The target was an aminoglycoside phosphotransferase family protein from Salinicola corii.

Target sequence: MALVAYRLPRVFSHGDLHPQNVLIQNSTGAPVLIDWDHAGMLPVGCDLARLLLSVPPRLAESWIEAAQERKGGPRPDAMLLGWLIMTYFAMSQRHSEFHDTEAGRHLHRRFAELSSRRRPGVGGVFHEN

Starting minibinder: MAELSEDAKFLRKLVYAALAYKLRAQGYDATEDDVKKVDYFADDPEEQKRAIKKLKKKLKKRQ

Predicted starting complex, target first:
């Protein structure tokens, strides 16, 4: 898991992007990010995955799939895979019992499905440990 | 007024959905529309905290 995330491109990231670190600016209606204390170069998709941990996984998948239909959006399979990897990693490291929840089992199943589909002929799905 | 990008609109909608879900997890009968109807336009974190507290009080009276 961590080694797959290491291979993703790194981009300047907020590092702690949960819903209450987003203000909706009065004058414009625009989202404004606050609390950059954790900012740094993180694998692409980390900020979005962190934000999506605040909604049920099926809703998060729905949002990612809708974004995949827009012209100029992130590449569909890469964004979804990155989101699932980072969501699973974050939850596994912060909530040791997450694997036994419905949300955790759903994300694990989606991860296994995408890994099988994406790399049928290249051998191992992801580096372990 | 300047037009918001599609990414900015997407993020704003996600924030509303995430807040509604978080409130439901805390026991409030909240919807995305409830979050939208409260002036969630905060200029700083303290205004955001007050807006969320006000919304919680409104939802509690409704339940």
């Amino acid at each position: 898991m961590a080694l797959v995330a290491y291979r993703l491109p790194r981009v300047f990231s907020h590092g702690d992007l949960h819903p209450q670190n987003v203000l909706i600016q009065n004058s414009t209606g625009a989202p404004v990010l606050i609390d950059w204390d954790h900012a740094g170069m993180l694998p692409v998709g980390c900020d979005l995955a962190r934000l999506l941990l605040s909604v049920p996984p099926r809703l998060a998948e729905s949002w990612i799939e809708a974004a995949q239909e827009r012209k100029g959006g992130p590449r569909p399979d890469a964004m979804l895979l990155g989101w699932l990897i980072m969501t699973y990693f974050a939850m596994s490291q912060r909530h040791s019992e997450f694997h036994d929840t419905e949300a955790g089992r759903h994300l694990h199943r989606r991860f296994a499905e995408l890994s099988s589909r994406r790399r049928p002929g290249v051998g191992g799905v992801f580096h372990e440990n | 007024m300047a037009e918001l990008s599609e990414d900015a609109k997407f993020l704003r909608k996600l924030v509303y959905a995430a807040l509604a879900y978080k409130l439901r997890a805390q026991g409030y009968d909240a919807t995305e529309d409830d979050v939208k109807k409260v002036d969630y336009f905060a200029d700083d974190p303290e205004e955001q905290k007050r807006a969320i507290k006000k919304l919680k009080k409104k939802l509690k009276k409704r339940q």

Every structure and every effect on binding described here was predicted by computer, not measured.

## Design 1: A42L

We began with A42L, and predicted affinity was lower than for the starting binder, our baseline. This loop alanine had only grazed the target's L23, I24 and Q25. With leucine there, the complex could not be modelled reliably. Perhaps the larger side chain lacked room. The baseline stayed.

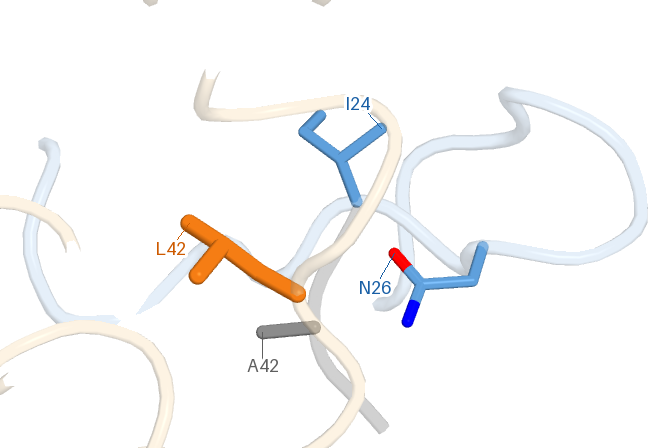
A42L near target I24 and N26, with the old side chain gray, the new one orange and target residues blue. Dashes in these pictures mark polar contacts in a single prediction; only those that persist from model to model count as bonds in the text.

## Design 2: R12Y

R12Y was predicted to weaken binding greatly. In the binder's first helix, arginine had rested against target I24 and hydrogen-bonded to the backbone of target G29. The tyrosine design had no dependable pose, and was dropped. A rigid ring probably could not reproduce arginine's combination of a flexible, greasy stem and a polar tip.

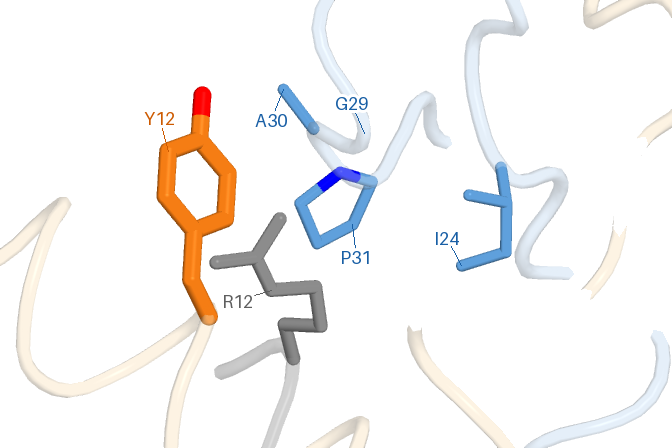
R12Y with target I24, G29, A30 and P31.

## Design 3: F10P and R12Y

With F10P and R12Y together, predicted affinity fell far below the baseline. F10, also in the first helix, had lain against target W63 and A67, and the new placement was uncertain. Proline removes the ring and can disrupt a helix, but R12Y alone had already brought a large predicted loss, so proline's share was unknown. We kept neither.

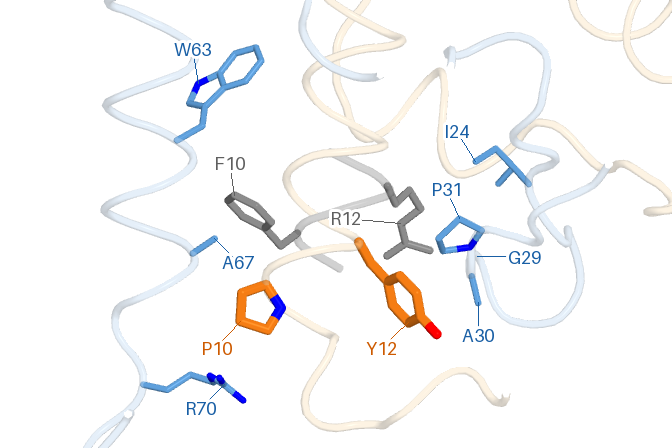
F10P and R12Y with target I24, G29, W63 and A67.

## Design 4: I52N

The I52N design was predicted to bind more weakly. Isoleucine in the binder's third helix had leaned on target Q20, and no trustworthy complex emerged with asparagine. Being polar and a poor helix former, asparagine may have cost both nonpolar contact and stability. The baseline held.

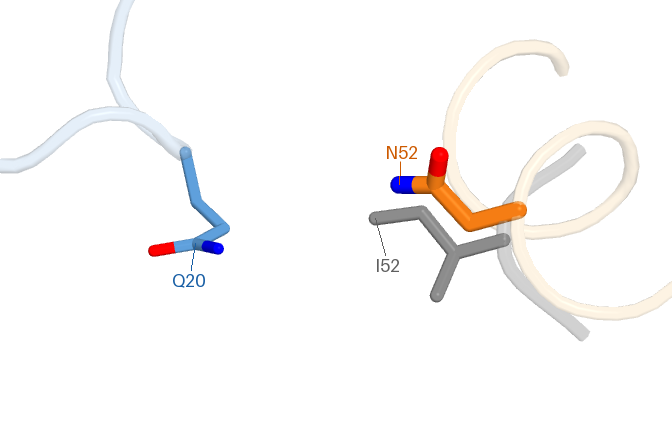
I52N beside target Q20.

## Design 5: A8Q and A18P

Pairing A8Q with A18P was expected to hurt a great deal. These first-helix alanines had sat against target P31 and P19, respectively, and the altered binder could not be placed with confidence. Glutamine might have crowded a close fit, or proline might have distorted the helix. Both were discarded.

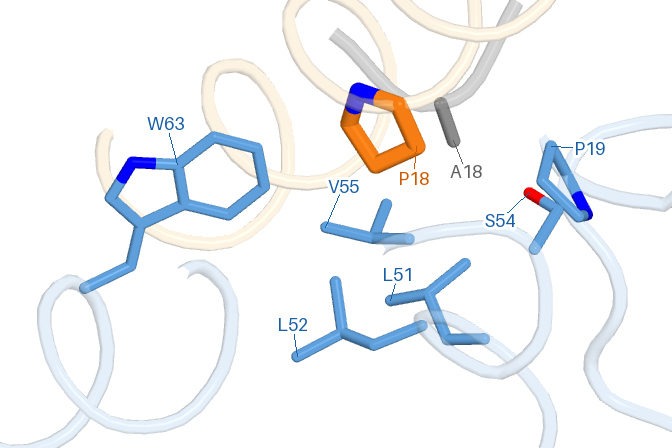
A18P with target P19, L51, S54 and W63.

## Design 6: L4E

Predicted affinity decreased with L4E. This leucine, in the loop before the binder's first helix, had covered target G29 and A30. The glutamate design gave no reliable structure to inspect, though a charge would plausibly be a poor partner for those small, uncharged residues. Leucine stayed.

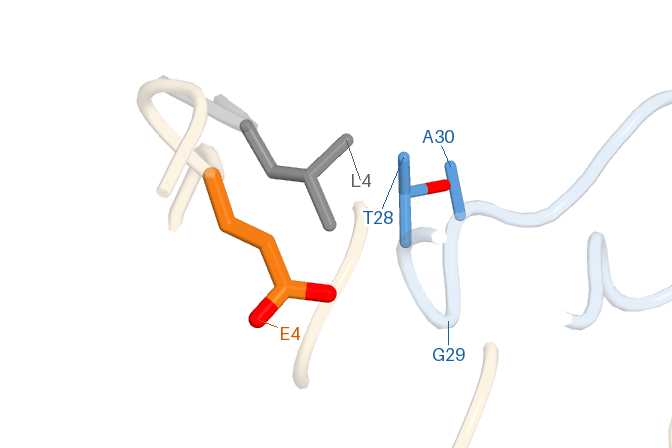
L4E near target T28, G29 and A30.

## Design 7: K9E and F41D

K9E plus F41D was predicted to weaken binding. K9, in the first helix, had made no lasting contact, while F41, in the second, had rested on target Q25. The new pose was unresolved. Trading a contacting ring for an acid was one possible cause, and reversing the charge at position 9 another. Neither was retained.

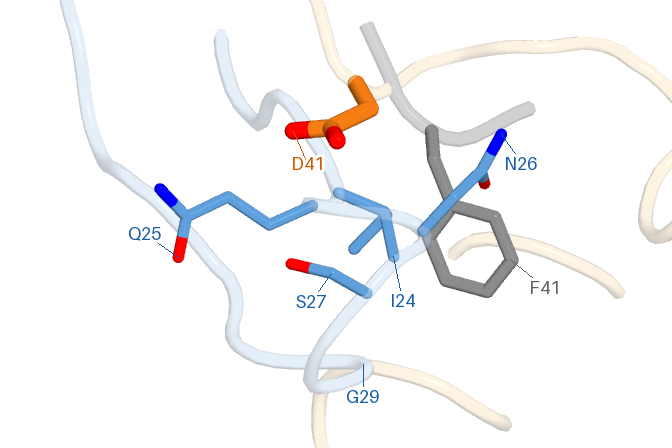
F41D with target I24, Q25 and N26.

## Design 8: L19W

For L19W, predicted affinity was higher. Leucine at this first-helix position had not consistently reached the target, whereas tryptophan lay against the target's loop residues P19 and Q20. Binder A18 lost its own contact with target P19. Aromatic rings stack well on proline, and the broader surface probably outweighed that loss. This became the baseline.

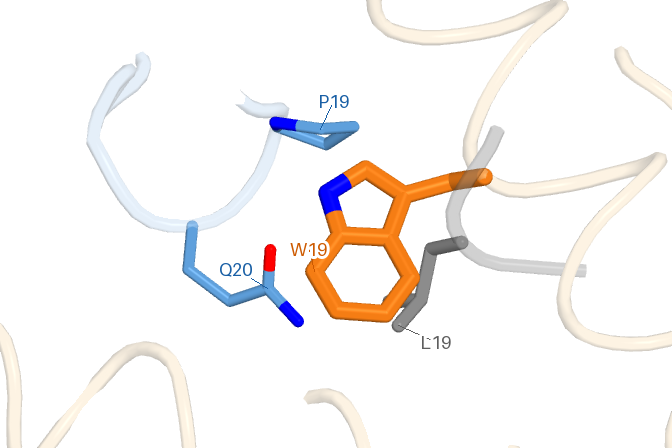
L19W against target P19 and Q20.

## Design 9: V15M and F41E

V15M with F41E was predicted to bind much more weakly. In the first helix, V15 had nestled against target V22 and L51; F41 had only skimmed target L23, I24 and N26. No convincing pose remained. Methionine may have overfilled a space suited to valine, although the added acid could also have contributed. We set both aside.

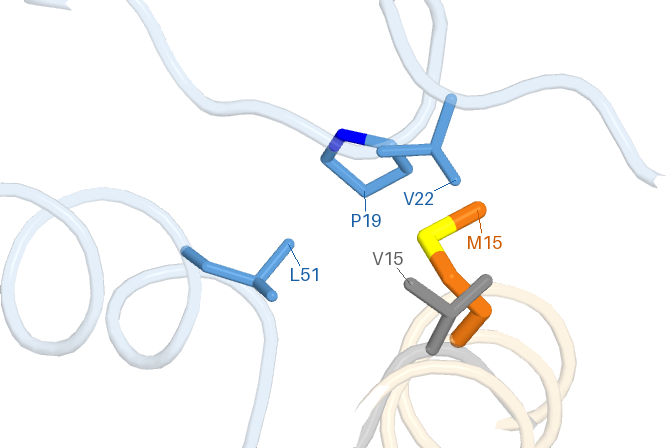
V15M with target P19, V22 and L51.

## Design 10: L4V and D7Y

The combination of L4V and D7Y lowered predicted affinity. Valine preserved leucine's contact with target A30, but tyrosine gave up the salt bridge from the first helix's D7 to target K71 and found no stable partner. Binder F10 and P45 gained contacts with target L48 and L23, respectively. The missing charge pair was the likelier cause, though untested alone. The baseline was unchanged.

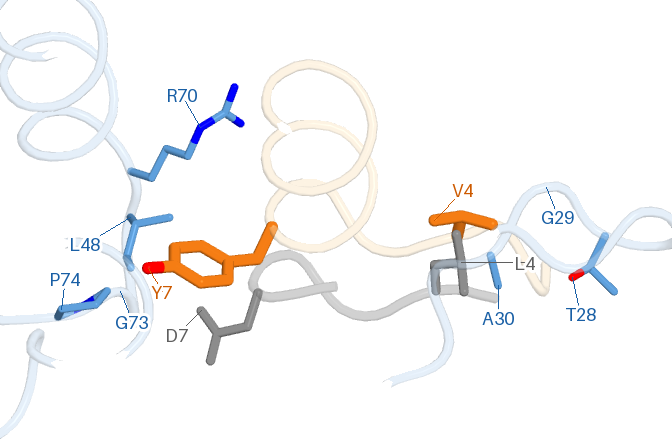
L4V and D7Y with target G29, A30, L48 and R70.

## Design 11: Y40L

Y40L was expected to hurt binding. Both tyrosine and leucine at this second-helix position met target I24, and binder F41 even gained contact with target N26. The contacts therefore did not explain the result, though the ring may have offered a better-shaped surface. Tyrosine remained.

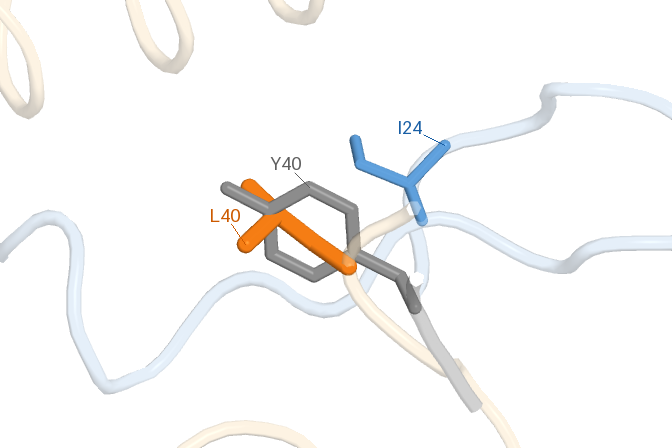
Y40L beside target I24, with the old binder laid onto the new pose.

## Design 12: Y40L and A42N

When Y40L came with A42N, predicted affinity was again below the baseline. Leucine still met target I24. The loop alanine had by now been touching target Q25 and V32, whereas asparagine merely brushed target L23, and binder Y21 lost target L59. Since Y40L alone was predicted to hurt, asparagine's effect was unclear. Neither went forward.

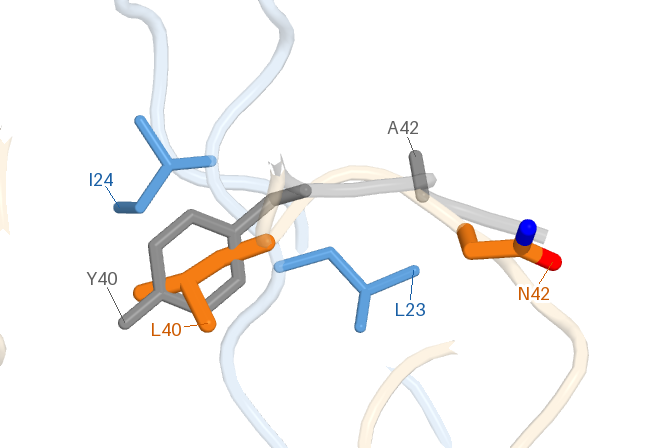
Y40L and A42N near target L23 and I24, with the old binder laid onto the new pose.

## Design 13: A17P

A17P left predicted affinity about the same. Proline, like alanine, lay against target W63. Binder F10 gained target L48 and binder L11 gained target V22, while binder R12 slipped off target I24. Proline usually strains a helix, but here in the first helix the gains and losses may have balanced. We kept alanine.

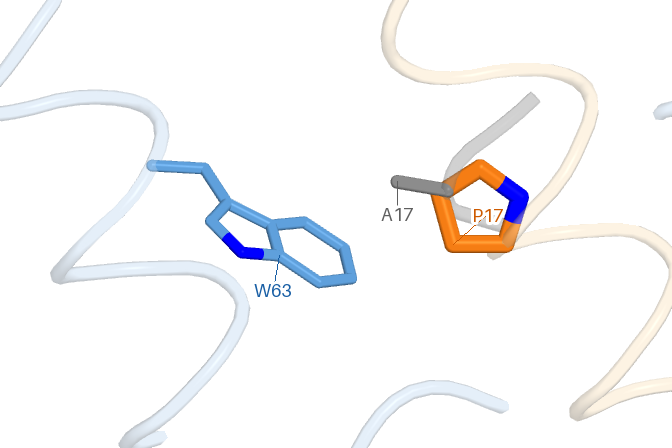
A17P against target W63.

## Design 14: F10V and D39E

Together, F10V and D39E were expected to make little difference. Phenylalanine had contacted target A67, and valine met target W63 instead. In the second helix, position 39 exchanged a glancing touch on target N26 for one on I24. Binder A18 gained target P19 and S54, while binder Y21 lost target L59. A smaller hydrophobic residue thus seemed tolerable at position 10, but the baseline stood.

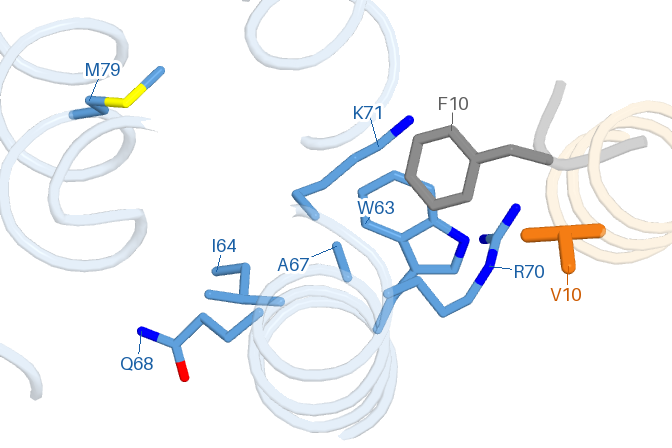
F10V with target W63, I64, A67 and K71.

## Design 15: L14A

L14A was predicted to strengthen binding. Despite its size, alanine kept leucine's contact with target L51. Elsewhere along the first helix, F10 reached target L48, and A18 regained target P19 and formed a backbone hydrogen bond to target S54. Removing bulk may have let the helix settle more snugly. This design, carrying L19W too, became the baseline.

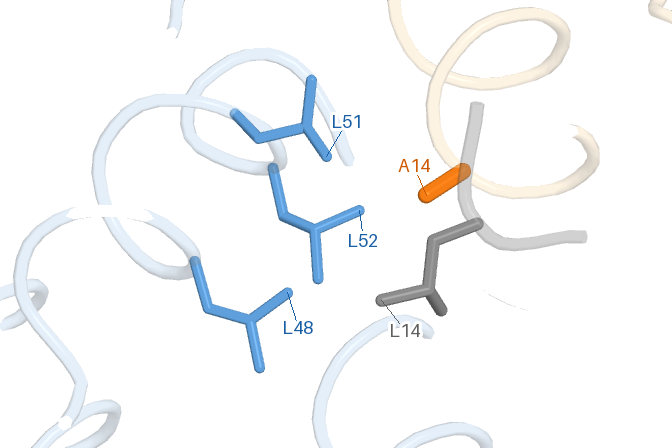
L14A with target L48, L51 and L52.

## Design 16: V15R and F41Q

Predicted affinity decreased sharply with V15R and F41Q. Arginine kept valine's contact with target V22, hydrogen-bonded to its backbone and reached target I24. Glutamine only grazed target I24 and N26, losing F41's backbone hydrogen bond to the former. Binder D39 gained a hydrogen bond to target N26, but binder F10 lost target A67, Y21 lost target L59, and A18 lost its bond to target S54. A long, charged side chain may have shifted the first helix. Both replacements were rejected.

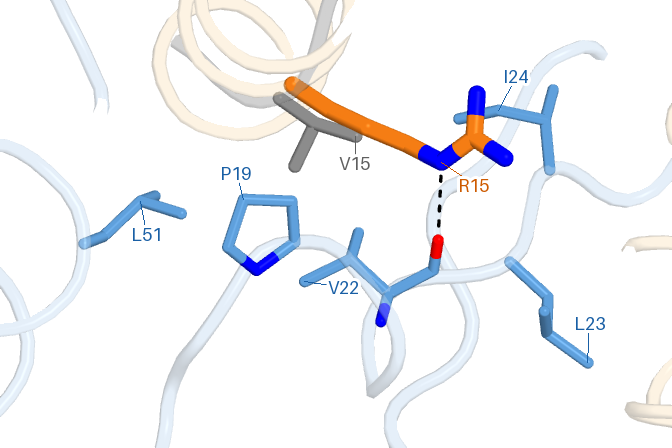
V15R with target P19, V22, I24 and L51.

## Design 17: F41I

With F41I, predicted affinity was essentially unchanged, and the baseline stayed. Isoleucine lacked the backbone hydrogen bond to target I24 and hardly reached target N26, while binder Y16 also lost target I24. Those contacts therefore seemed dispensable. This pointed toward position 15 in the two large predicted losses involving it, although a polar residue at 41 could also have mattered.

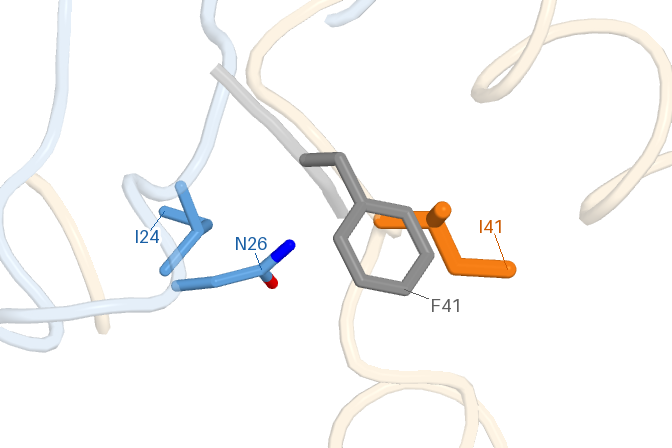
F41I near target I24 and N26.

## Design 18: E32P and D39L

The design with E32P and D39L was predicted to bind more tightly. Both lay in the second helix. Position 32 had no persistent contact before or after, and position 39 went from brushing target N26 to brushing I24. Binder D43 gained target Q25 and N26, while binder P45 lost target I34. The effect may have been indirect, through the binder's shape or its loss of two negative charges. Neither replacement could be credited alone, and both entered the baseline.

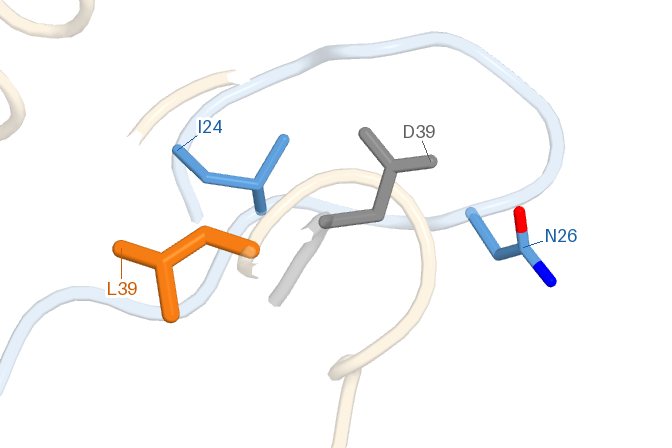
D39L near target I24 and N26.

## Design 19: D44S

D44S was predicted neither to strengthen nor to weaken binding appreciably. Aspartate and serine in this binder loop both made only fleeting contact with target L23, suggesting that the charge mattered little. We retained aspartate.

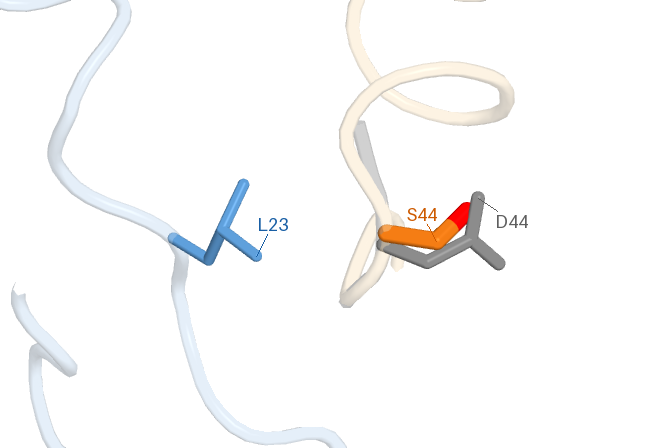
D44S beside target L23.

## What the predictions favored

The best binder was design 18, which carried L14A, L19W, E32P and D39L. It had a confidently modelled interface and was predicted to bind far more tightly than the starting binder.

Final sequence: MAELSEDAKFLRKAVYAAWAYKLRAQGYDATPDDVKKVLYFADDPEEQKRAIKKLKKKLKKRQ

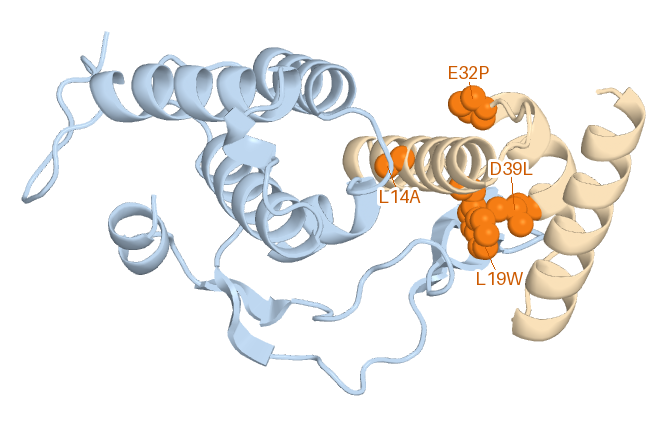
The whole final complex, with the target pale blue, the binder pale orange and side chains that differ from the start as orange spheres.

The binder's first helix carried most of the modelled interface, and the predictions favored matching side-chain size to the space available. Alanine suited binder position 14, against target L51, while tryptophan suited position 19, over target P19 and Q20. Binder F10 met target L48, W63 and A67, though valine seemed acceptable, and binder Y21 covered target S54, V55, P56 and L59. Small residues at binder positions 8, 15 and 18 fitted against target P31, V22 and P19, respectively. Enlarging them coincided with large predicted losses, always alongside another replacement.

Among polar contacts, the predictions favored arginine at binder position 12, reaching the backbone of target G29, and probably an acid at position 7, facing target K71. Binder Q48 also bonded to the backbone of target V22, but was never varied. Away from the first helix, they favored hydrophobic residues at binder positions 4, 41 and 52, tyrosine at 40, alanine at 42, and the P32 and L39 pair.

The things to avoid, on these predictions, were added bulk where the binder already sat close, charged or polar residues in place of nonpolar contacts, and the loss of R12 or, less certainly, the D7 salt bridge.